Student: A phenylalanine sits in a loop near the end of our target, a helix-turn-helix XRE-family like protein, and a 94-residue minibinder is modelled against it.

The target sequence is: MNRLREFREKAKLTQQELANRAGISRATIIDIENNSKSDIKVSTLIALADALNSDPGTIFFSSKVKHA

The starting binder is: MSEEEEALVERIAAVLAREAERHLEREGGSVEMAFRLVAATYLQAVRRGEVSPEEVAGYLPPEEAARARRALRRRSPAFRRLMRRLVREVLRAR

The predicted pose of the binder on its target:
Amino acid sequence: MNRLREFREKAKLTQQELANRAGISRATIIDIENNSKSDIKVSTLIALADALNSDPGTIFFSSKVKHA
Amino acid sequence: MSEEEEALVERIAAVLAREAERHLEREGGSVEMAFRLVAATYLQAVRRGEVSPEEVAGYLPPEEAARARRALRRRSPAFRRLMRRLVREVLRAR
Repeated sequence: MNRLREFREKAKLTQQELANRAGISRATIIDIENNSKSDIKVSTLIALADALNSDPGTIFFSSKVKHA
Repeated sequence: MSEEEEALVERIAAVLAREAERHLEREGGSVEMAFRLVAATYLQAVRRGEVSPEEVAGYLPPEEAARARRALRRRSPAFRRLMRRLVREVLRAR
């Protein structure tokens, strides 16, 4: 389960606004939020996390990466 | 790549793989995606200057690192190639 939509909505961003901030297509954000993309690039994970002032483990895991 | 760099890559890989396994045990899912998420988290942290690759390499005692490396050899060749590629990115992010 991923929390991308939750974090985006807390930041009060539309999918388009997150797309612009992260440099990722809106279609990709929609696919990730709908769990229809099973192969997400590391660069995409980081770009989304940076845009949301967070980290990939927090957004995409239900538990924290132990040493980060 | 030097012998020292290769050893560092293997130690970092063991740490990341061990962390990915912990998430799989608790949450299930794809081992490949779990590894990508762990790698992404550490890569971001290294880029931000929050940790160094050498610090990450030291997160496991040598005996645990050796066990983690043996477990990695049982994974598919494709997974091991992905793992090594991502760990090299972590190392180069300094």

How do they meet?

Tutor: Binder H23, L37 and V38 gather around that residue, target F61. The binder's second helix also lies across target V42, L45 and I46, with charged contacts to target D39 and D50 on either side. All structures and outcomes here, however believable, are computed rather than measured.

Student: Each variant mutates the working design, the best binder so far. What do R26E and M33Q do?

Tutor: The variant scores above the start and becomes the working design. In the first helix, R26 only grazed target S63, whereas E26 hydrogen-bonds to it. In the second, Q33 gives up methionine's contact with target L45 but touches D39 and bonds to the backbone of I40. Binder Y59 loses target H67. Either new hydrogen bond could explain the gain.

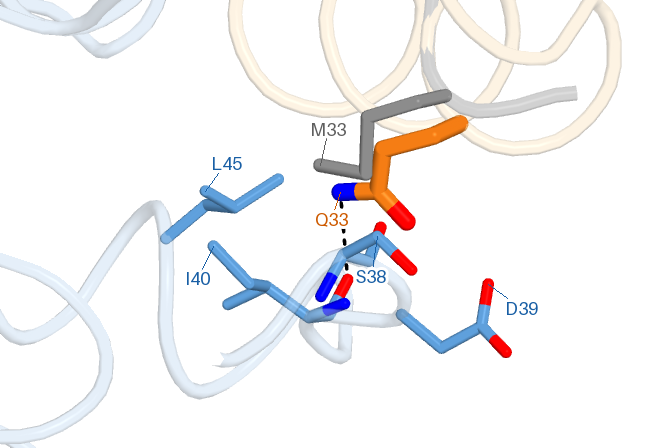
M33Q beside target S38, D39, I40 and L45, with the old side chain gray, the new one orange and target residues blue. Throughout, dashed lines are the polar contacts of just the one model drawn; the text counts only contacts that most of the models share.

Student: What about A40M with T41Y?

Tutor: That scores far below the working design, with no reliable pose. Binder A40 nestled among target V42, L45, I46 and P56, while T41 bonded to the backbone of target G57. Larger side chains probably crowd this close approach.

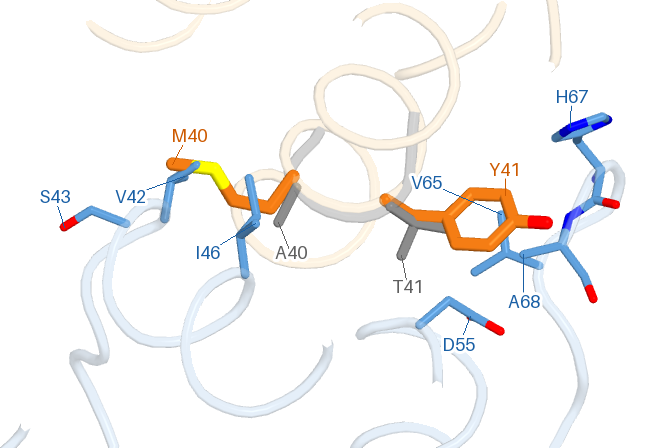
A40M and T41Y, laid onto the earlier pose, near target V42, I46, D55 and V65.

Student: And Q33Y, A34Y, Y42T and Q44I together?

Tutor: This variant scores far below, and its placement is uncertain. Binder Q44 hydrogen-bonded to target D50 and the S54 backbone, which isoleucine's side chain cannot do. Binder Y42 lay against target V65 and H67. With tyrosines also replacing Q33 and the small A34 beside target F61, no single cause stands out.

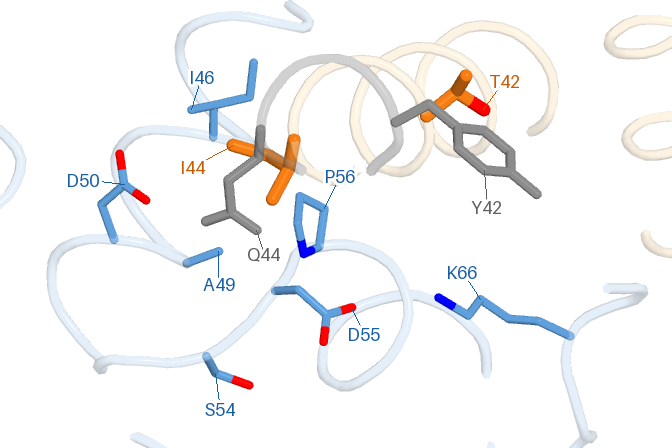
Q44I and Y42T with target I46, D50, S54, P56 and K66.

Student: How do A40G and Y42T fare?

Tutor: They score far below the working design, without a dependable pose. Glycine removes the methyl group that met the target's hydrophobic patch and tends to loosen helices. Threonine has less reach than tyrosine toward target V65 and H67. Either could matter.

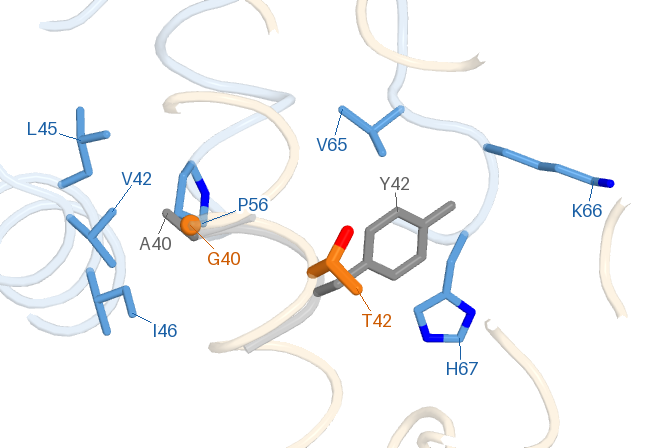
A40G and Y42T, overlaid on the earlier pose, with target V42, L45, I46, V65 and H67.

Student: Suppose we combine H23F, Q33M, A40V and E50L.

Tutor: The combination scores far below and finds no settled position. Phenylalanine cannot keep binder H23's hydrogen bond to target S63, and branched valine may fit poorly at 40. Methionine at 33 was workable in the start, and E50, in a binder loop, only brushed target H67, so those seem lesser suspects.

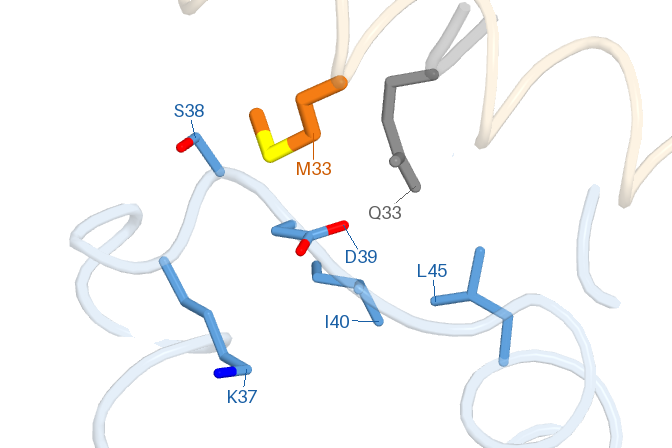
Q33M near target S38, D39, I40 and L45.

Student: What happens with H23R and Q33E?

Tutor: The pair scores below the working design. R23 keeps target F61 but loses S63 and V65. E33 holds no lasting contact, perhaps because it lacks glutamine's hydrogen-bond donor and brings negative charge near target D39. Binder L37 also slips off target P56.

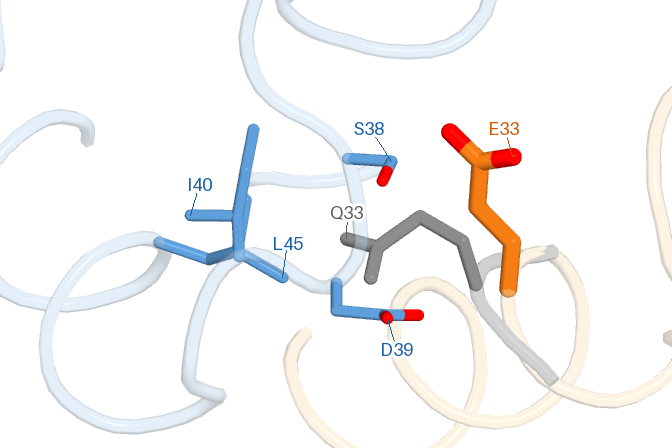
Q33E beside target S38, D39, I40 and L45.

Student: And E27T with A40Q?

Tutor: Far below is where that scores, with no trustworthy pose. Binder E27 reached from the first helix to touch target F61 and bond to the backbone of S62 and S63. Threonine may be too short, while glutamine at 40 would push a larger, polar group into hydrophobic surroundings.

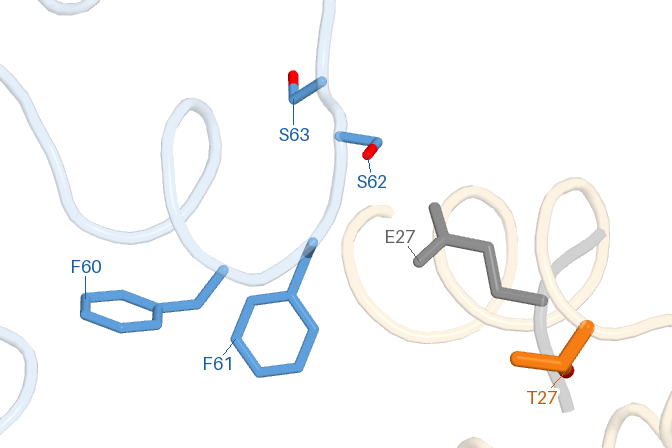
E27T with target F60, F61, S62 and S63.

Student: What about E19L, E26K, Q44L and R48Y?

Tutor: This set scores far below, and the docking is unresolved. Every replaced residue made polar contacts: E19 with the backbone of target K66, E26 with target S63, and both Q44 and R48 with target D50 and S54. Disturbing them all plausibly costs too much.

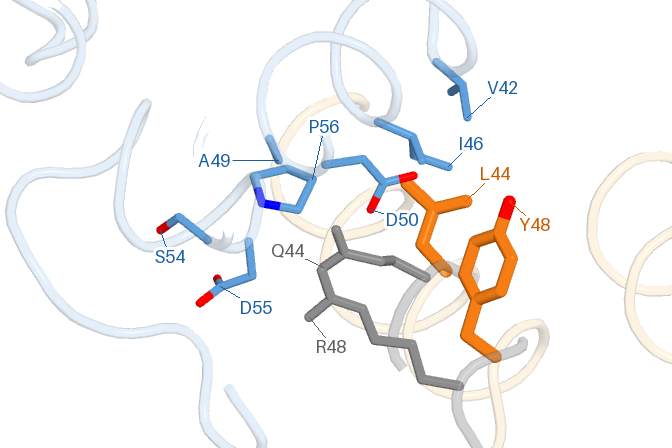
Q44L and R48Y, placed on the earlier pose, near target I46, D50, S54 and D55.

Student: How about E19L with R48H?

Tutor: It scores far below the working design and yields no convincing complex. Histidine is shorter than arginine and mostly neutral, a poor substitute in the salt bridge to target D50. Leucine also cannot bond to the backbone of target K66, so the cause remains ambiguous.

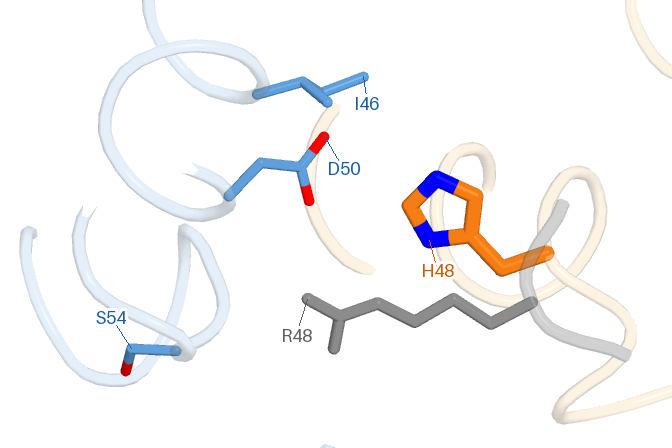
R48H, set on the earlier pose, with target I46, D50 and S54.

Student: What do A40G and Q44N give?

Tutor: A variant that scores far below, with its pose in doubt. Asparagine keeps the amide but is one carbon shorter, perhaps too short to link target D50 and S54. Glycine's lost packing at 40 could equally be responsible.

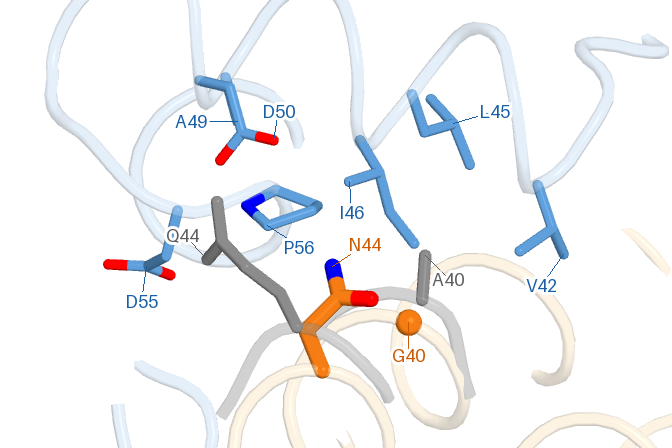
Q44N and A40G, superposed on the earlier pose, with target V42, L45, I46, D50 and P56.

Student: And H23Y, A40L, R48K and E50M?

Tutor: Together they score far below, with no clear docking. Leucine may overfill alanine's space. Lysine preserves the charge at 48 but may not reproduce arginine's bonding to both target D50 and S54. The changes near target F61 and H67, at 23 and 50, further blur the cause.

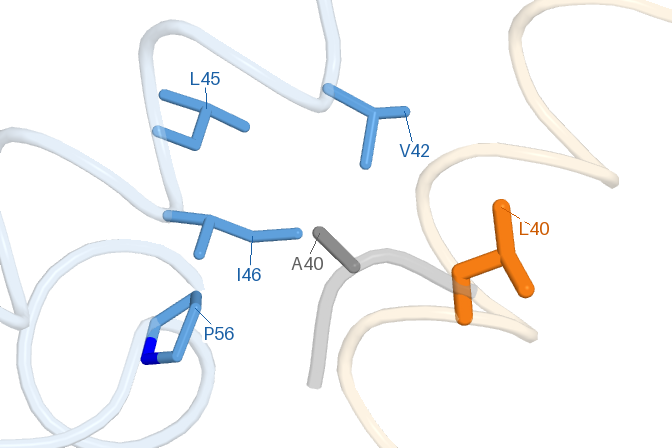
A40L among target V42, L45, I46 and P56.

Student: What about A17L, H23K, E26Y and L37V?

Tutor: This scores above the working design and replaces it. The smaller V37 keeps leucine's partners, target L45, P56, F60 and F61, and binder A34 now rests against F61, suggesting a snugger fit. Y26 trades the bond to target S63 for packing against K64. K23 keeps only target F61, binder Q44 loses target I46, and position 17 has no stable contact before or after. The credit cannot be divided.

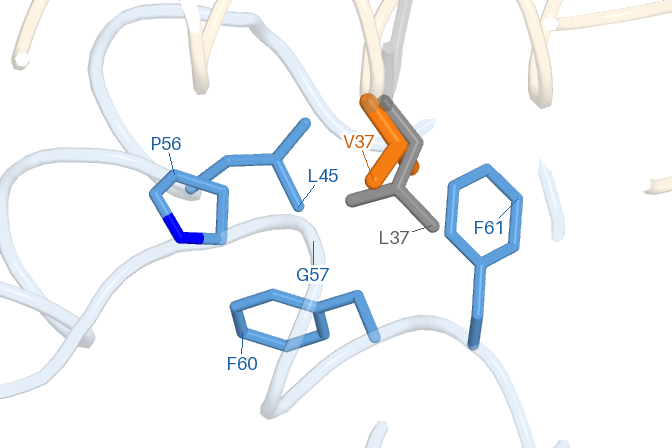
L37V with target L45, P56, G57, F60 and F61.

Student: How do E27Q and V38I compare?

Tutor: They score about level with the working design, which stays. Q27 keeps glutamate's packing on target F61 and S62 and its hydrogen bonding to S62, while I38 touches F61 as valine did. The charge at 27 therefore appears dispensable.

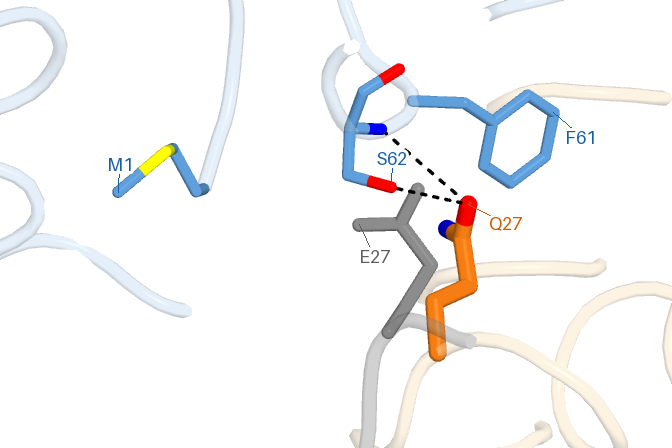
E27Q near target M1, F61 and S62.

Student: Suppose we take E25I, Y26L, R36L and R48E.

Tutor: The result scores far below and has no credible pose. Binder R36 and R48 formed salt bridges with target D39 and D50. Both become impossible, and E48 would likely repel D50. Y26's packing on target K64 is also at risk, whereas E25 had no regular partner.

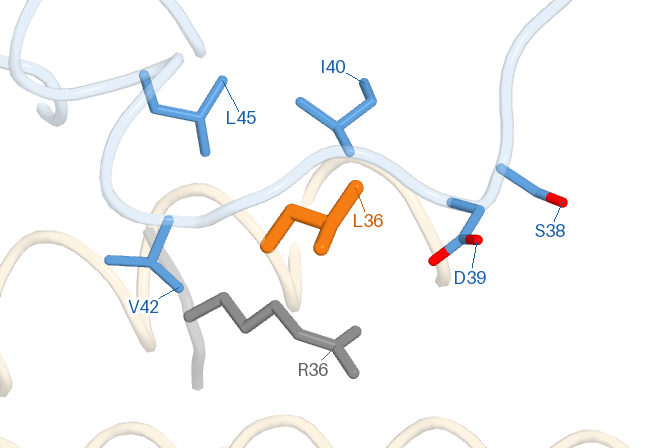
R36L beside target D39, I40, V42 and L45.

Student: And Y26V, Q33F, R36L and R47M?

Tutor: That variant scores below the working design. L36 packs against target I40, V42 and L45 but forfeits the D39 salt bridge. F33 loses the bond to the target's I40 backbone, V26 misses target K64, and M47 drops a faint contact with target I46. Binder Q44 regains I46, while A40 loses target V42. The added hydrophobic packing apparently fails to repay these losses.

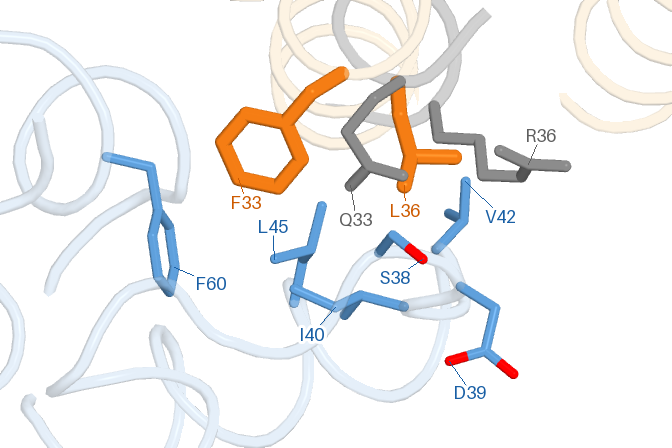
R36L and Q33F with target D39, I40, V42, L45 and F60.

Student: What about V38I, L43N, R47Q and L86N?

Tutor: They score far below, leaving the pose undetermined. Binder L43 covered target I46, and L86, from the fifth helix, covered target V42. Polar asparagines suit neither spot and are the likelier causes, since I38 was tolerated earlier and R47 hardly met the target.

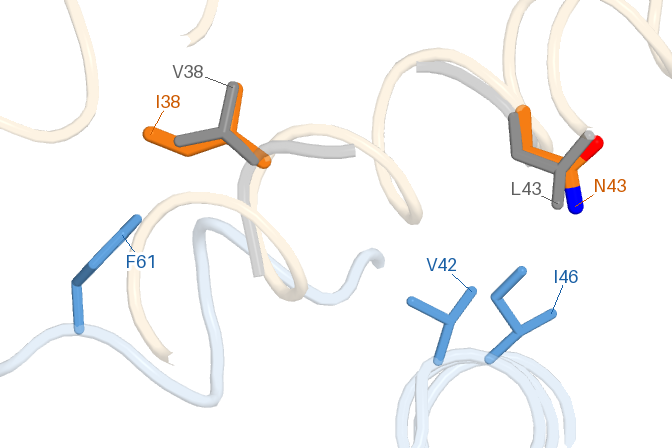
L43N and V38I, mapped onto the earlier pose, with target V42, I46 and F61.

Student: What do L16M and L24V do?

Tutor: This variant scores above the working design and takes its place. Neither first-helix position steadily touches the target, before or after, and binder E27 loses a hydrogen bond to target S62 while keeping the backbone one. The contacts don't explain the gain, though packing within the binder might.

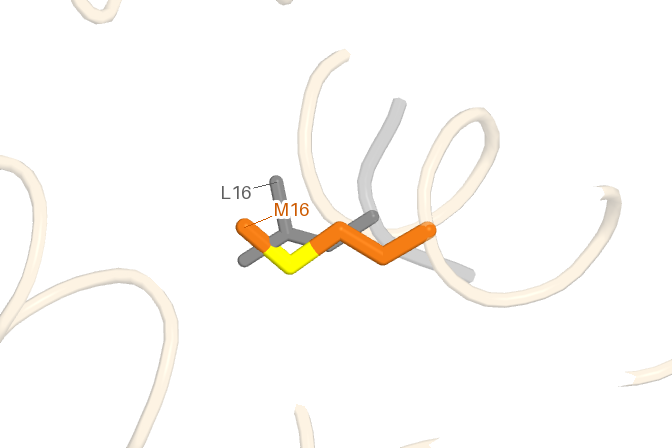
L16M, with no target residue close enough to be drawn.

Student: Which design is best overall?

Tutor: That last one, which scores far above the start and has a confidently predicted interface. It carries L16M, A17L, H23K, L24V, R26Y, M33Q and L37V.

Its sequence is: MSEEEEALVERIAAVMLREAERKVEYEGGSVEQAFRVVAATYLQAVRRGEVSPEEVAGYLPPEEAARARRALRRRSPAFRRLMRRLVREVLRAR

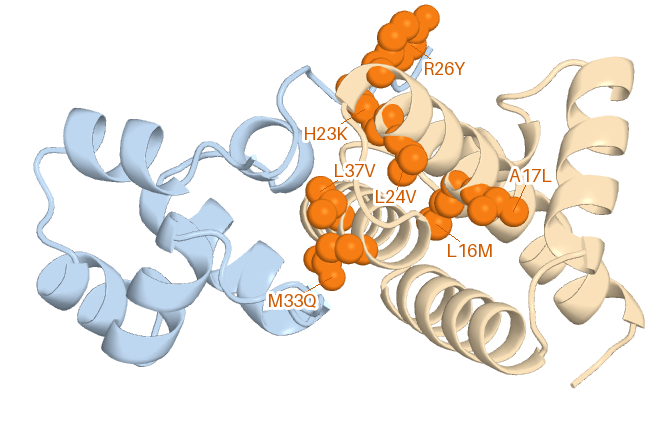
The final complex, with the target pale blue, the binder pale orange and side chains that differ from the start as orange spheres.

Student: So what does this target want from a binder?

Tutor: The predictions favor a compact hydrophobic center on the second helix. Binder A34, V37 and V38 meet target F61, A40 fits among target V42, L45, I46 and P56, and L43 and L86 cover the edge of that patch.

Around it they favor polar side chains with enough reach: R36 for target D39, Q44 and R48 for target D50 and S54, and Q33 and T41 for the target backbone at I40 and G57. Along the target's tail, K23 now bonds to S63 and the K64 backbone, glutamate or glutamine at 27 holds S62, and binder Y42 and Y59 lie against H67.

The predictions discourage replacing A40, Q44 or R48, placing acids beside the target's aspartates, and making the hydrophobic leucines at 43 and 86 polar. These mutations always came with others, so each warning is an inference from the pattern.